Biochemist: What is the starting design, and how does it sit on its target, an acyl dehydratase from Pseudomonadota?

The target sequence is: MSEFQTLYFEDLSVSMRESSRNQVTKEKVAAFAEISGDHNPIHLDEAYAATTPFGGCIAHGIFTASFVSALIATRLPGPGSIYISQNLSFRAPVMIGDTVETTIEVLELVERGRRVKLKCECRVGDKIVLSGEAEVKATAKPA

The starting minibinder, 74 residues long, is: GKVLTIAEVDEKERKFNEAFAPVREKLLKEYRESKGGEDTEDVFEKWMEAQEFHDREYLPIWRQRREAEAAANQ

Structural biologist: The structures and binding effects here all come from computation, not measurement. Two binder helices lie against the target. The binder's Phe20, Arg24, Trp47, Ala50, Gln51 and His54 gather around the target stretch from Ala50 to Gly55, centred on Pro53. To one side, binder Tyr58, Leu59 and Trp62 cover target Tyr48. To the other, binder Tyr31, Ser34, Thr40, Glu41 and Phe44 meet a target patch of Arg91, Ala92, Pro93 and Lys127.

Biochemist: What happens to the binder with lysine in place of Arg24 and phenylalanine in place of Leu28?

Structural biologist: That mutant is predicted to bind worse. Arg24 hydrogen-bonds to the backbone of target Ala50 and Thr51 and rests against Pro53 and Gly55. Lysine keeps only the Ala50 bond and the Pro53 contact, while Phe28, like the leucine, just grazes the target. Losing arginine's broad, branched tip may be the cost, though the swaps are not separated.

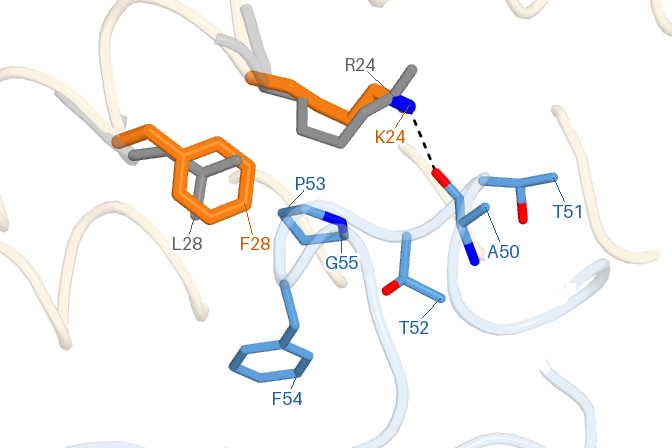
Lysine in place of Arg24 and phenylalanine in place of Leu28 near target Ala50 to Gly55, with old side chains gray, new ones orange and target residues blue. Here and below, any dashes link polar atoms that lie close in one sampled model; a bond that most other predictions lack is treated as absent in the text.

Biochemist: And isoleucine in place of Arg24, with phenylalanine in place of Leu59?

Structural biologist: A large predicted loss. The binder cannot be placed reliably, so there are no new contacts to read. Isoleucine cannot supply arginine's hydrogen bonds to the target backbone, a plausible cause, but the residue against target Tyr48 changes too.

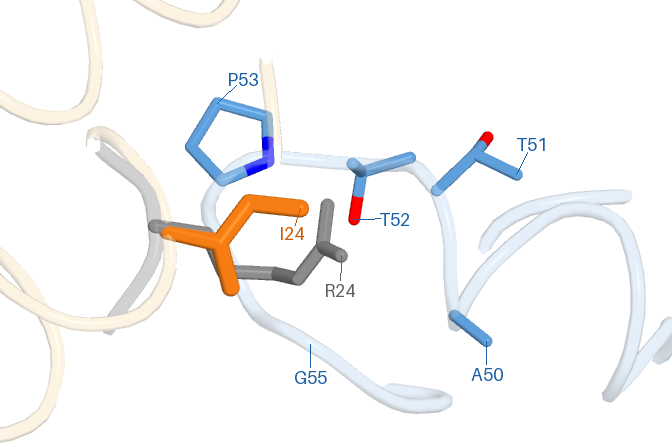
Isoleucine in place of Arg24, with target Ala50, Thr51 and Pro53.

Biochemist: What about alanine in place of Leu59?

Structural biologist: It is expected to be a weaker binder. Leucine lies against target Tyr48, whereas alanine makes no lasting contact. A methyl group is probably too short to cover that ring.

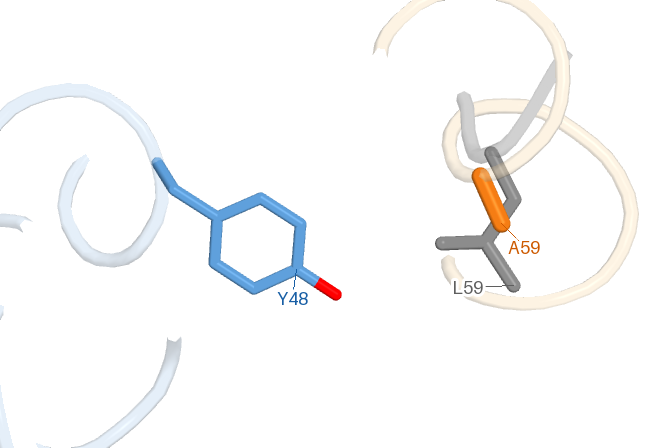
Alanine in place of Leu59, with target Tyr48.

Biochemist: How about serine in place of Arg24 and asparagine in place of Trp62?

Structural biologist: The pair is computed to be strongly unfavorable, and no dependable bound arrangement emerges. Small polar residues replace both the arginine that reaches the target backbone and the ring that covers target Pro41 and Tyr48. Either loss could be responsible.

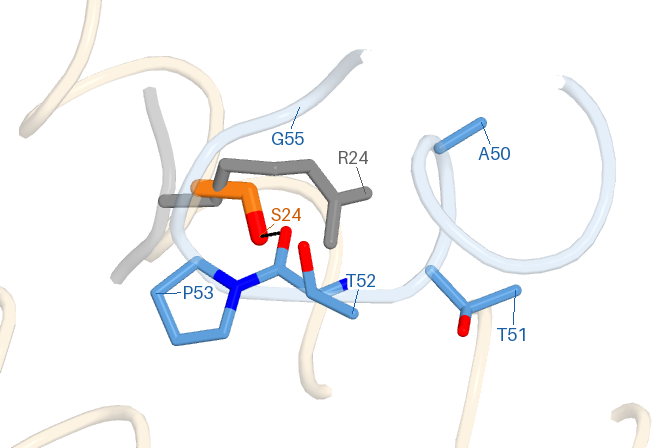
Serine in place of Arg24, with target Ala50, Thr51 and Pro53.

Biochemist: What does alanine in place of Glu41 do?

Structural biologist: Predicted binding is about the same, so the starting design remains the best so far. The salt bridge to target Arg91 disappears, and alanine makes no steady contact of its own. That charge pair seems to add little, perhaps because water competes for both partners.

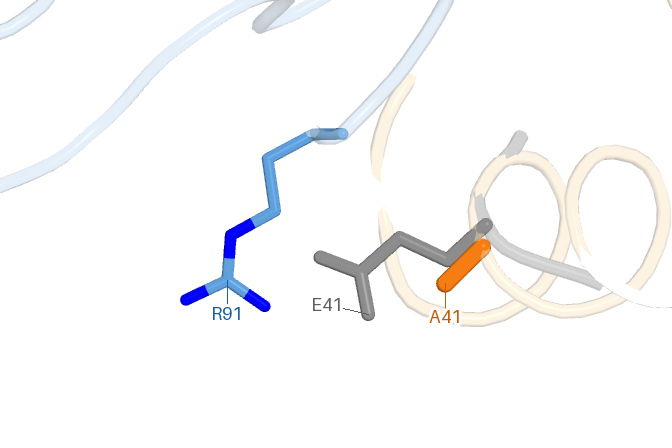
Alanine in place of Glu41, with target Arg91.

Biochemist: And methionine in place of Trp47?

Structural biologist: That is a predicted gain, and the mutant becomes the best design so far. Tryptophan touches target Phe54 and Pro93, while methionine settles against Pro53 and Phe54. Binder Leu28 now also reaches target Phe54, binder Arg24 meets target Thr52, and binder Ser34 adds a hydrogen bond to target Lys127. A flexible, nonpolar chain may let the helices fit around the loop better than a bulky ring does.

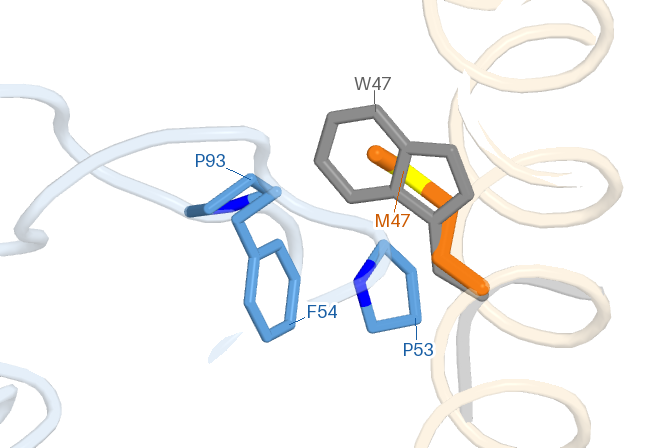
Methionine in place of Trp47, with target Pro53, Phe54 and Pro93.

Biochemist: With Met47 carried forward, what about tryptophan in place of Phe20?

Structural biologist: It is predicted to bind more weakly. Tryptophan keeps the contact with target Pro53 and adds a hydrogen bond to the Thr51 backbone. Binder His54 gains a bond to that backbone too, but binder Arg24 loses its own. The larger ring may disturb the arginine, so new hydrogen bonds need not mean progress.

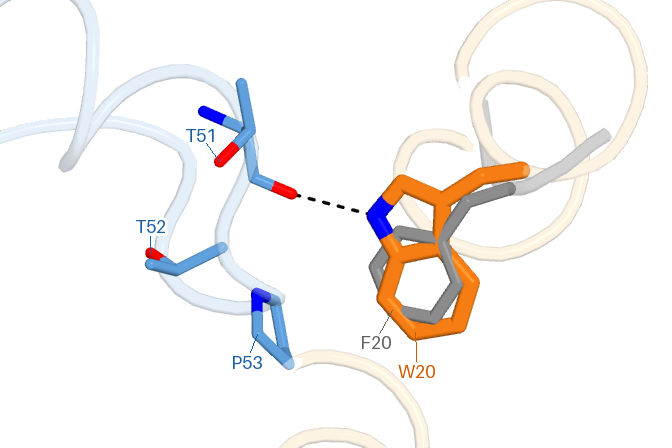
Tryptophan in place of Phe20, with target Thr51, Thr52 and Pro53.

Biochemist: And tyrosine in place of Phe20?

Structural biologist: This swap is computed to be unfavorable. Tyrosine fails to hold phenylalanine's contact with target Pro53, and binder His54 comes off that proline as well. The added hydroxyl may fit poorly in a spot suited to a plain nonpolar ring.

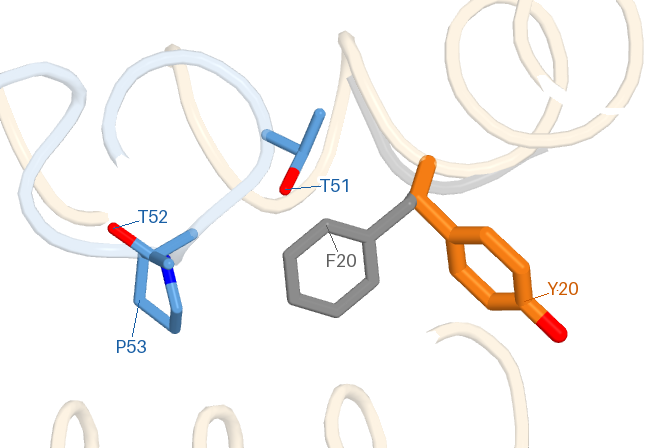
Tyrosine in place of Phe20, with target Thr51, Thr52 and Pro53.

Biochemist: What comes of serine in place of Gly36 and aspartate in place of Glu38?

Structural biologist: Essentially no predicted change, so the pair is not kept. Gly36, in the binder's loop, only brushes the target, whereas serine hydrogen-bonds to the backbone of target Asp126 and Ile128. Position 38 has no stable contact either way. Binder Arg24 loses its packing against target Thr51, which might offset the new bonds.

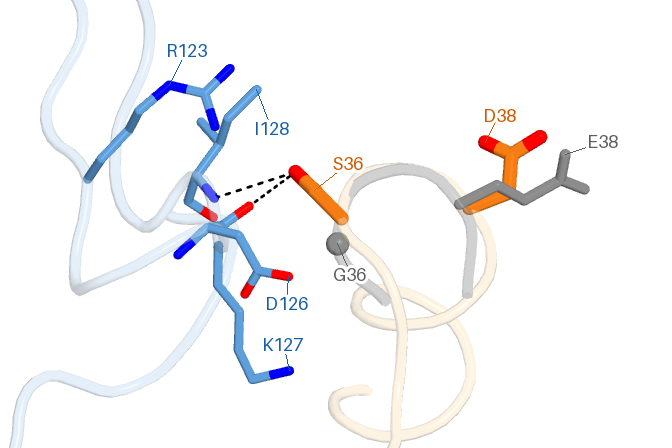
Serine in place of Gly36 and aspartate in place of Glu38, with target Asp126, Lys127 and Ile128.

Biochemist: Suppose serine in place of Gly36 comes with phenylalanine in place of Leu59?

Structural biologist: That mutant is predicted to bind more tightly, and both swaps join Met47 in the best design so far. Serine again bonds to the backbone of target Asp126 and Ile128, and phenylalanine takes over leucine's contact with target Tyr48. Binder Gln51 and His54 now engage that tyrosine too, although binder Arg24 gives up its bond to target Ala50. A better fit around Tyr48 may contribute, but neither swap appears alone, so the credit stays with the pair.

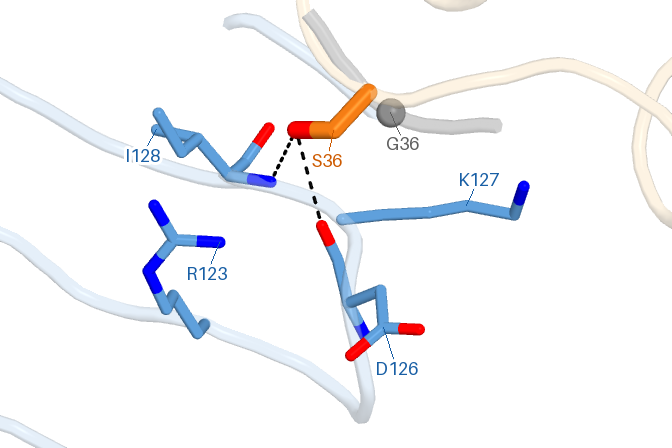
Serine in place of Gly36, with target Asp126, Lys127 and Ile128.

Biochemist: On that design, what does phenylalanine in place of Tyr31 do?

Structural biologist: It leaves predicted binding about level, and Tyr31 stays. Either ring lies against target Ala92, Pro93 and Lys127, and the hydrogen bond to Lys127 survives because it comes from the binder's backbone. The hydroxyl appears dispensable.

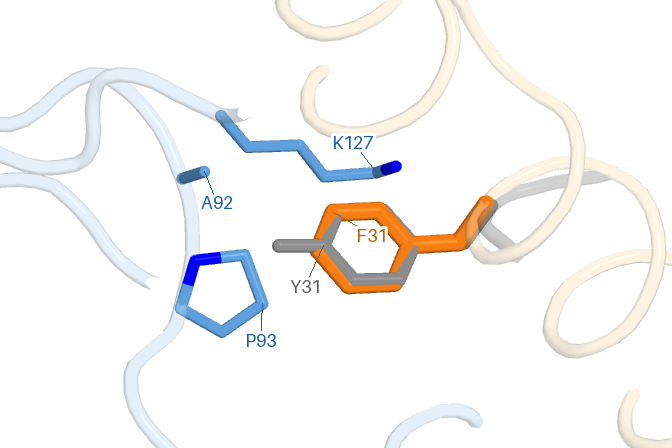
Phenylalanine in place of Tyr31, with target Ala92, Pro93 and Lys127.

Biochemist: And methionine in place of Arg24?

Structural biologist: It is predicted to bind far worse, with no trustworthy placement on the target. Arginine runs along target Thr51, Thr52 and Pro53 and bonds to the Thr51 backbone. Methionine offers length but no side-chain hydrogen-bond donor. This swap stands alone, so it is the clearest sign that arginine matters, probably through its polar tip.

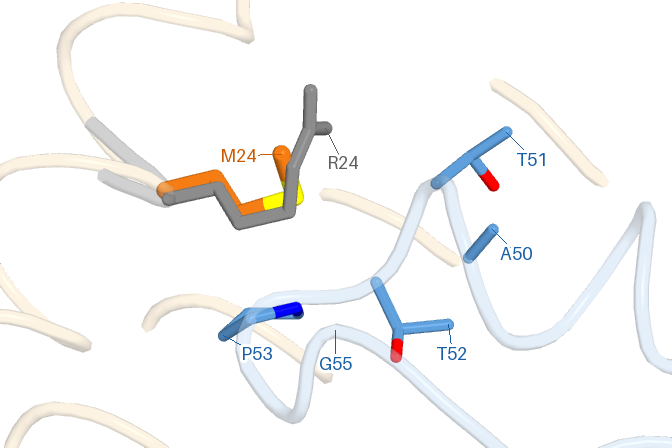
Methionine in place of Arg24, with target Thr51, Thr52 and Pro53.

Biochemist: What about aspartate in place of Tyr31 and glutamine in place of Thr40?

Structural biologist: Together they give a large predicted loss. Aspartate forms a salt bridge with target Lys127 but abandons the ring's packing on Ala92, Pro93 and Lys127. Glutamine touches that lysine, as threonine does. In the binder's loop, Ser34 loses its bonds to target Lys127, and Ser36 its bond to target Asp126. A charge pair seems a poor substitute for covering this patch, though glutamine may share the blame.

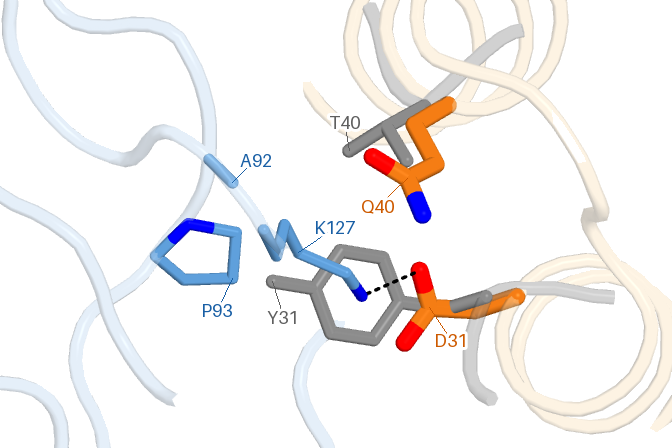
Aspartate in place of Tyr31 and glutamine in place of Thr40, with target Ala92, Pro93 and Lys127.

Biochemist: How do phenylalanine in place of Leu28 and isoleucine in place of Phe59 fare?

Structural biologist: The mutant is expected to be a much weaker binder. Leu28 sits against target Phe54, but the larger phenylalanine hardly meets it. Isoleucine still contacts target Tyr48, yet binder Gln51 and Asp55 lose their hydrogen bonds to that tyrosine, and binder His54 loses its bond to the target Thr51 backbone. Both swaps stay nonpolar, so shape is the likely issue.

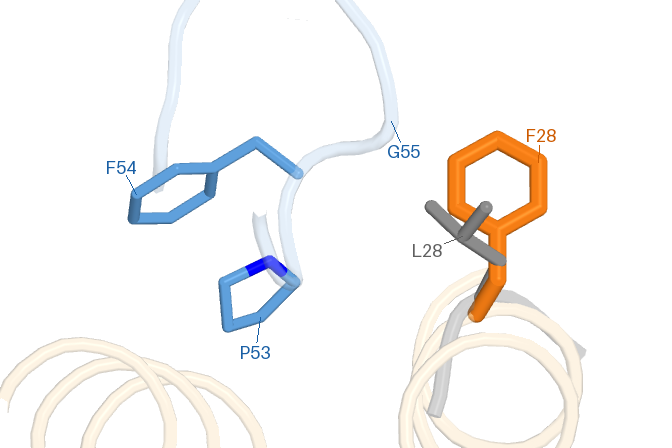
Phenylalanine in place of Leu28, with target Pro53, Phe54 and Gly55.

Biochemist: And methionine in place of Phe20, with phenylalanine in place of Tyr58?

Structural biologist: That is computed to be highly unfavorable. Phe20 covers target Thr52 and Pro53, whereas methionine only skims Thr51. Phe58 keeps the contact with target Tyr48 and adds Thr51. Elsewhere some contacts form, but binder Met47 leaves target Pro53, and binder Gln51 and His54 lose hydrogen bonds. The missing ring at position 20 looks the likelier cause, though it is not isolated.

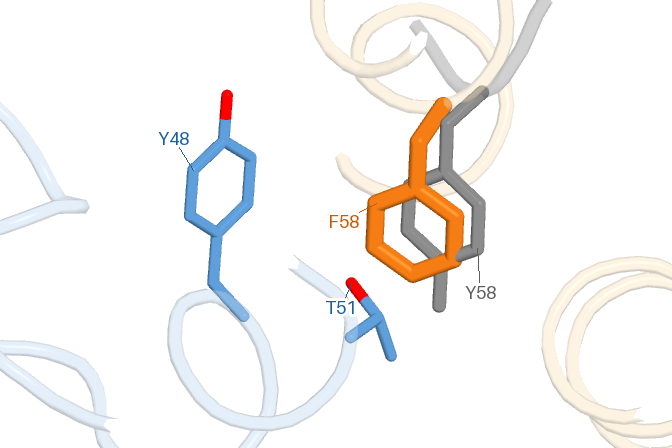
Phenylalanine in place of Tyr58, with target Tyr48 and Thr51.

Biochemist: What about isoleucine in place of the binder's Ala50 and valine in place of Asp55?

Structural biologist: Binding is predicted to be much the same, and neither is kept. Isoleucine touches target Pro53 just as alanine does. Valine cannot make aspartate's hydrogen bond to target Tyr48, and binder Gln51 loses its bond there too. Meanwhile binder Phe59 reaches target Pro41, and binder Trp62 bonds to target Asp45, so gains and losses may cancel.

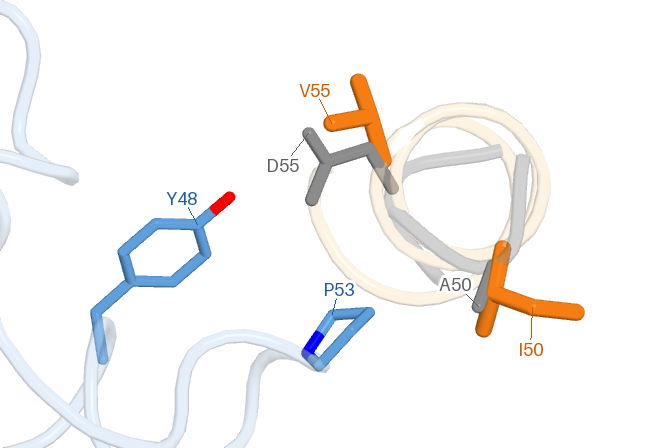
Isoleucine in place of binder Ala50 and valine in place of Asp55, with target Tyr48 and Pro53.

Biochemist: And glutamine in place of Asp55, with isoleucine in place of Pro60?

Structural biologist: This mutant is predicted to bind better and becomes the best design so far. The contacts do not explain it. Glutamine trades the hydrogen bond to target Tyr48 for a faint touch, binder Phe59 comes off that ring, and position 60 has no steady contact before or after. Proline tends to disrupt helices and aspartate suits them poorly, so the pair may improve the binder's second helix.

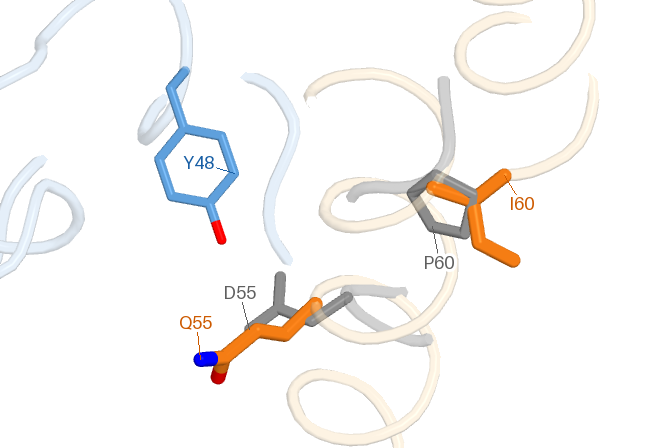
Glutamine in place of Asp55 and isoleucine in place of Pro60, with target Tyr48.

Biochemist: What happens with histidine in place of Phe44 and glycine in place of the binder's Ala50?

Structural biologist: The predicted loss is large. Histidine keeps phenylalanine's contacts with target Arg91, Ala92 and Pro93 and adds a bond to the Arg91 backbone. Glycine all but loses alanine's contact with target Pro53, and binder Trp62 leaves target Pro41. A more polar ring may be costly to bury, and glycine may loosen the helix, but the effects cannot be told apart.

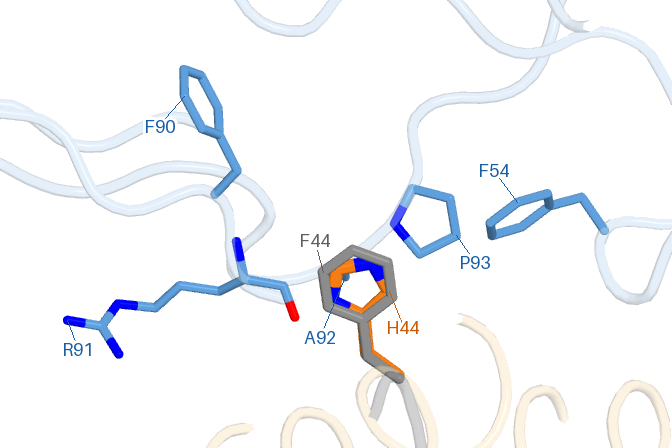
Histidine in place of Phe44, with target Arg91, Ala92 and Pro93.

Biochemist: Which design is best overall?

Structural biologist: The one carrying Ser36, Met47, Gln55, Phe59 and Ile60. It is predicted to bind far better than the start, and its interface is modelled with confidence.

Its sequence is: GKVLTIAEVDEKERKFNEAFAPVREKLLKEYRESKSGEDTEDVFEKMMEAQEFHQREYFIIWRQRREAEAAANQ

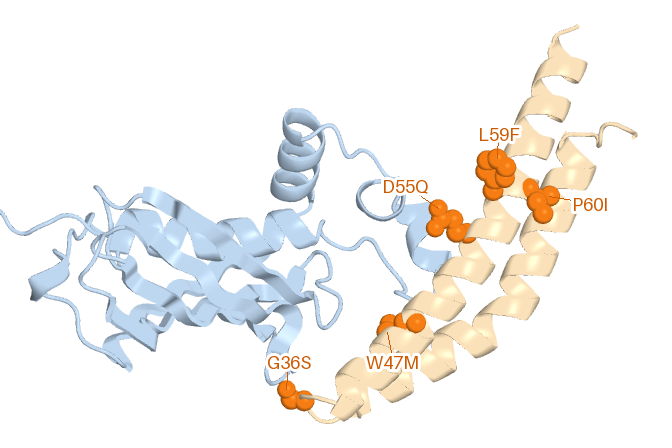
The whole final complex, with the target pale blue, the binder pale orange and side chains that differ from the start as orange spheres.

Biochemist: So what does this target want from a binder?

Structural biologist: The predictions favor a close, largely nonpolar fit around target Pro53 and Phe54, supplied by binder Phe20, Leu28, Met47 and alanine or perhaps isoleucine at 50. Binder Arg24 and His54 add hydrogen bonds to target Thr51. Over target Ala92 and Pro93, they favor binder rings: tyrosine or phenylalanine at 31, and phenylalanine at 44. Nearby, binder Ser34 and Ser36 bond to target Lys127 and Asp126. At the other end, binder Gln51, His54 and Tyr58 surround target Tyr48, and binder Trp62 covers target Pro41. A large nonpolar residue at binder position 59 and helix-friendly ones at 55 and 60 appear to suit that region.

On the binder, the predictions argue against replacing Arg24, enlarging Phe20 or shrinking position 59 to alanine. With less certainty, because those swaps come paired, they also disfavor methionine at 20, phenylalanine at 28, aspartate at 31, histidine at 44 and glycine at 50. Throughout, they favor preserving a well-fitted surface over adding a salt bridge or hydrogen bond at its expense.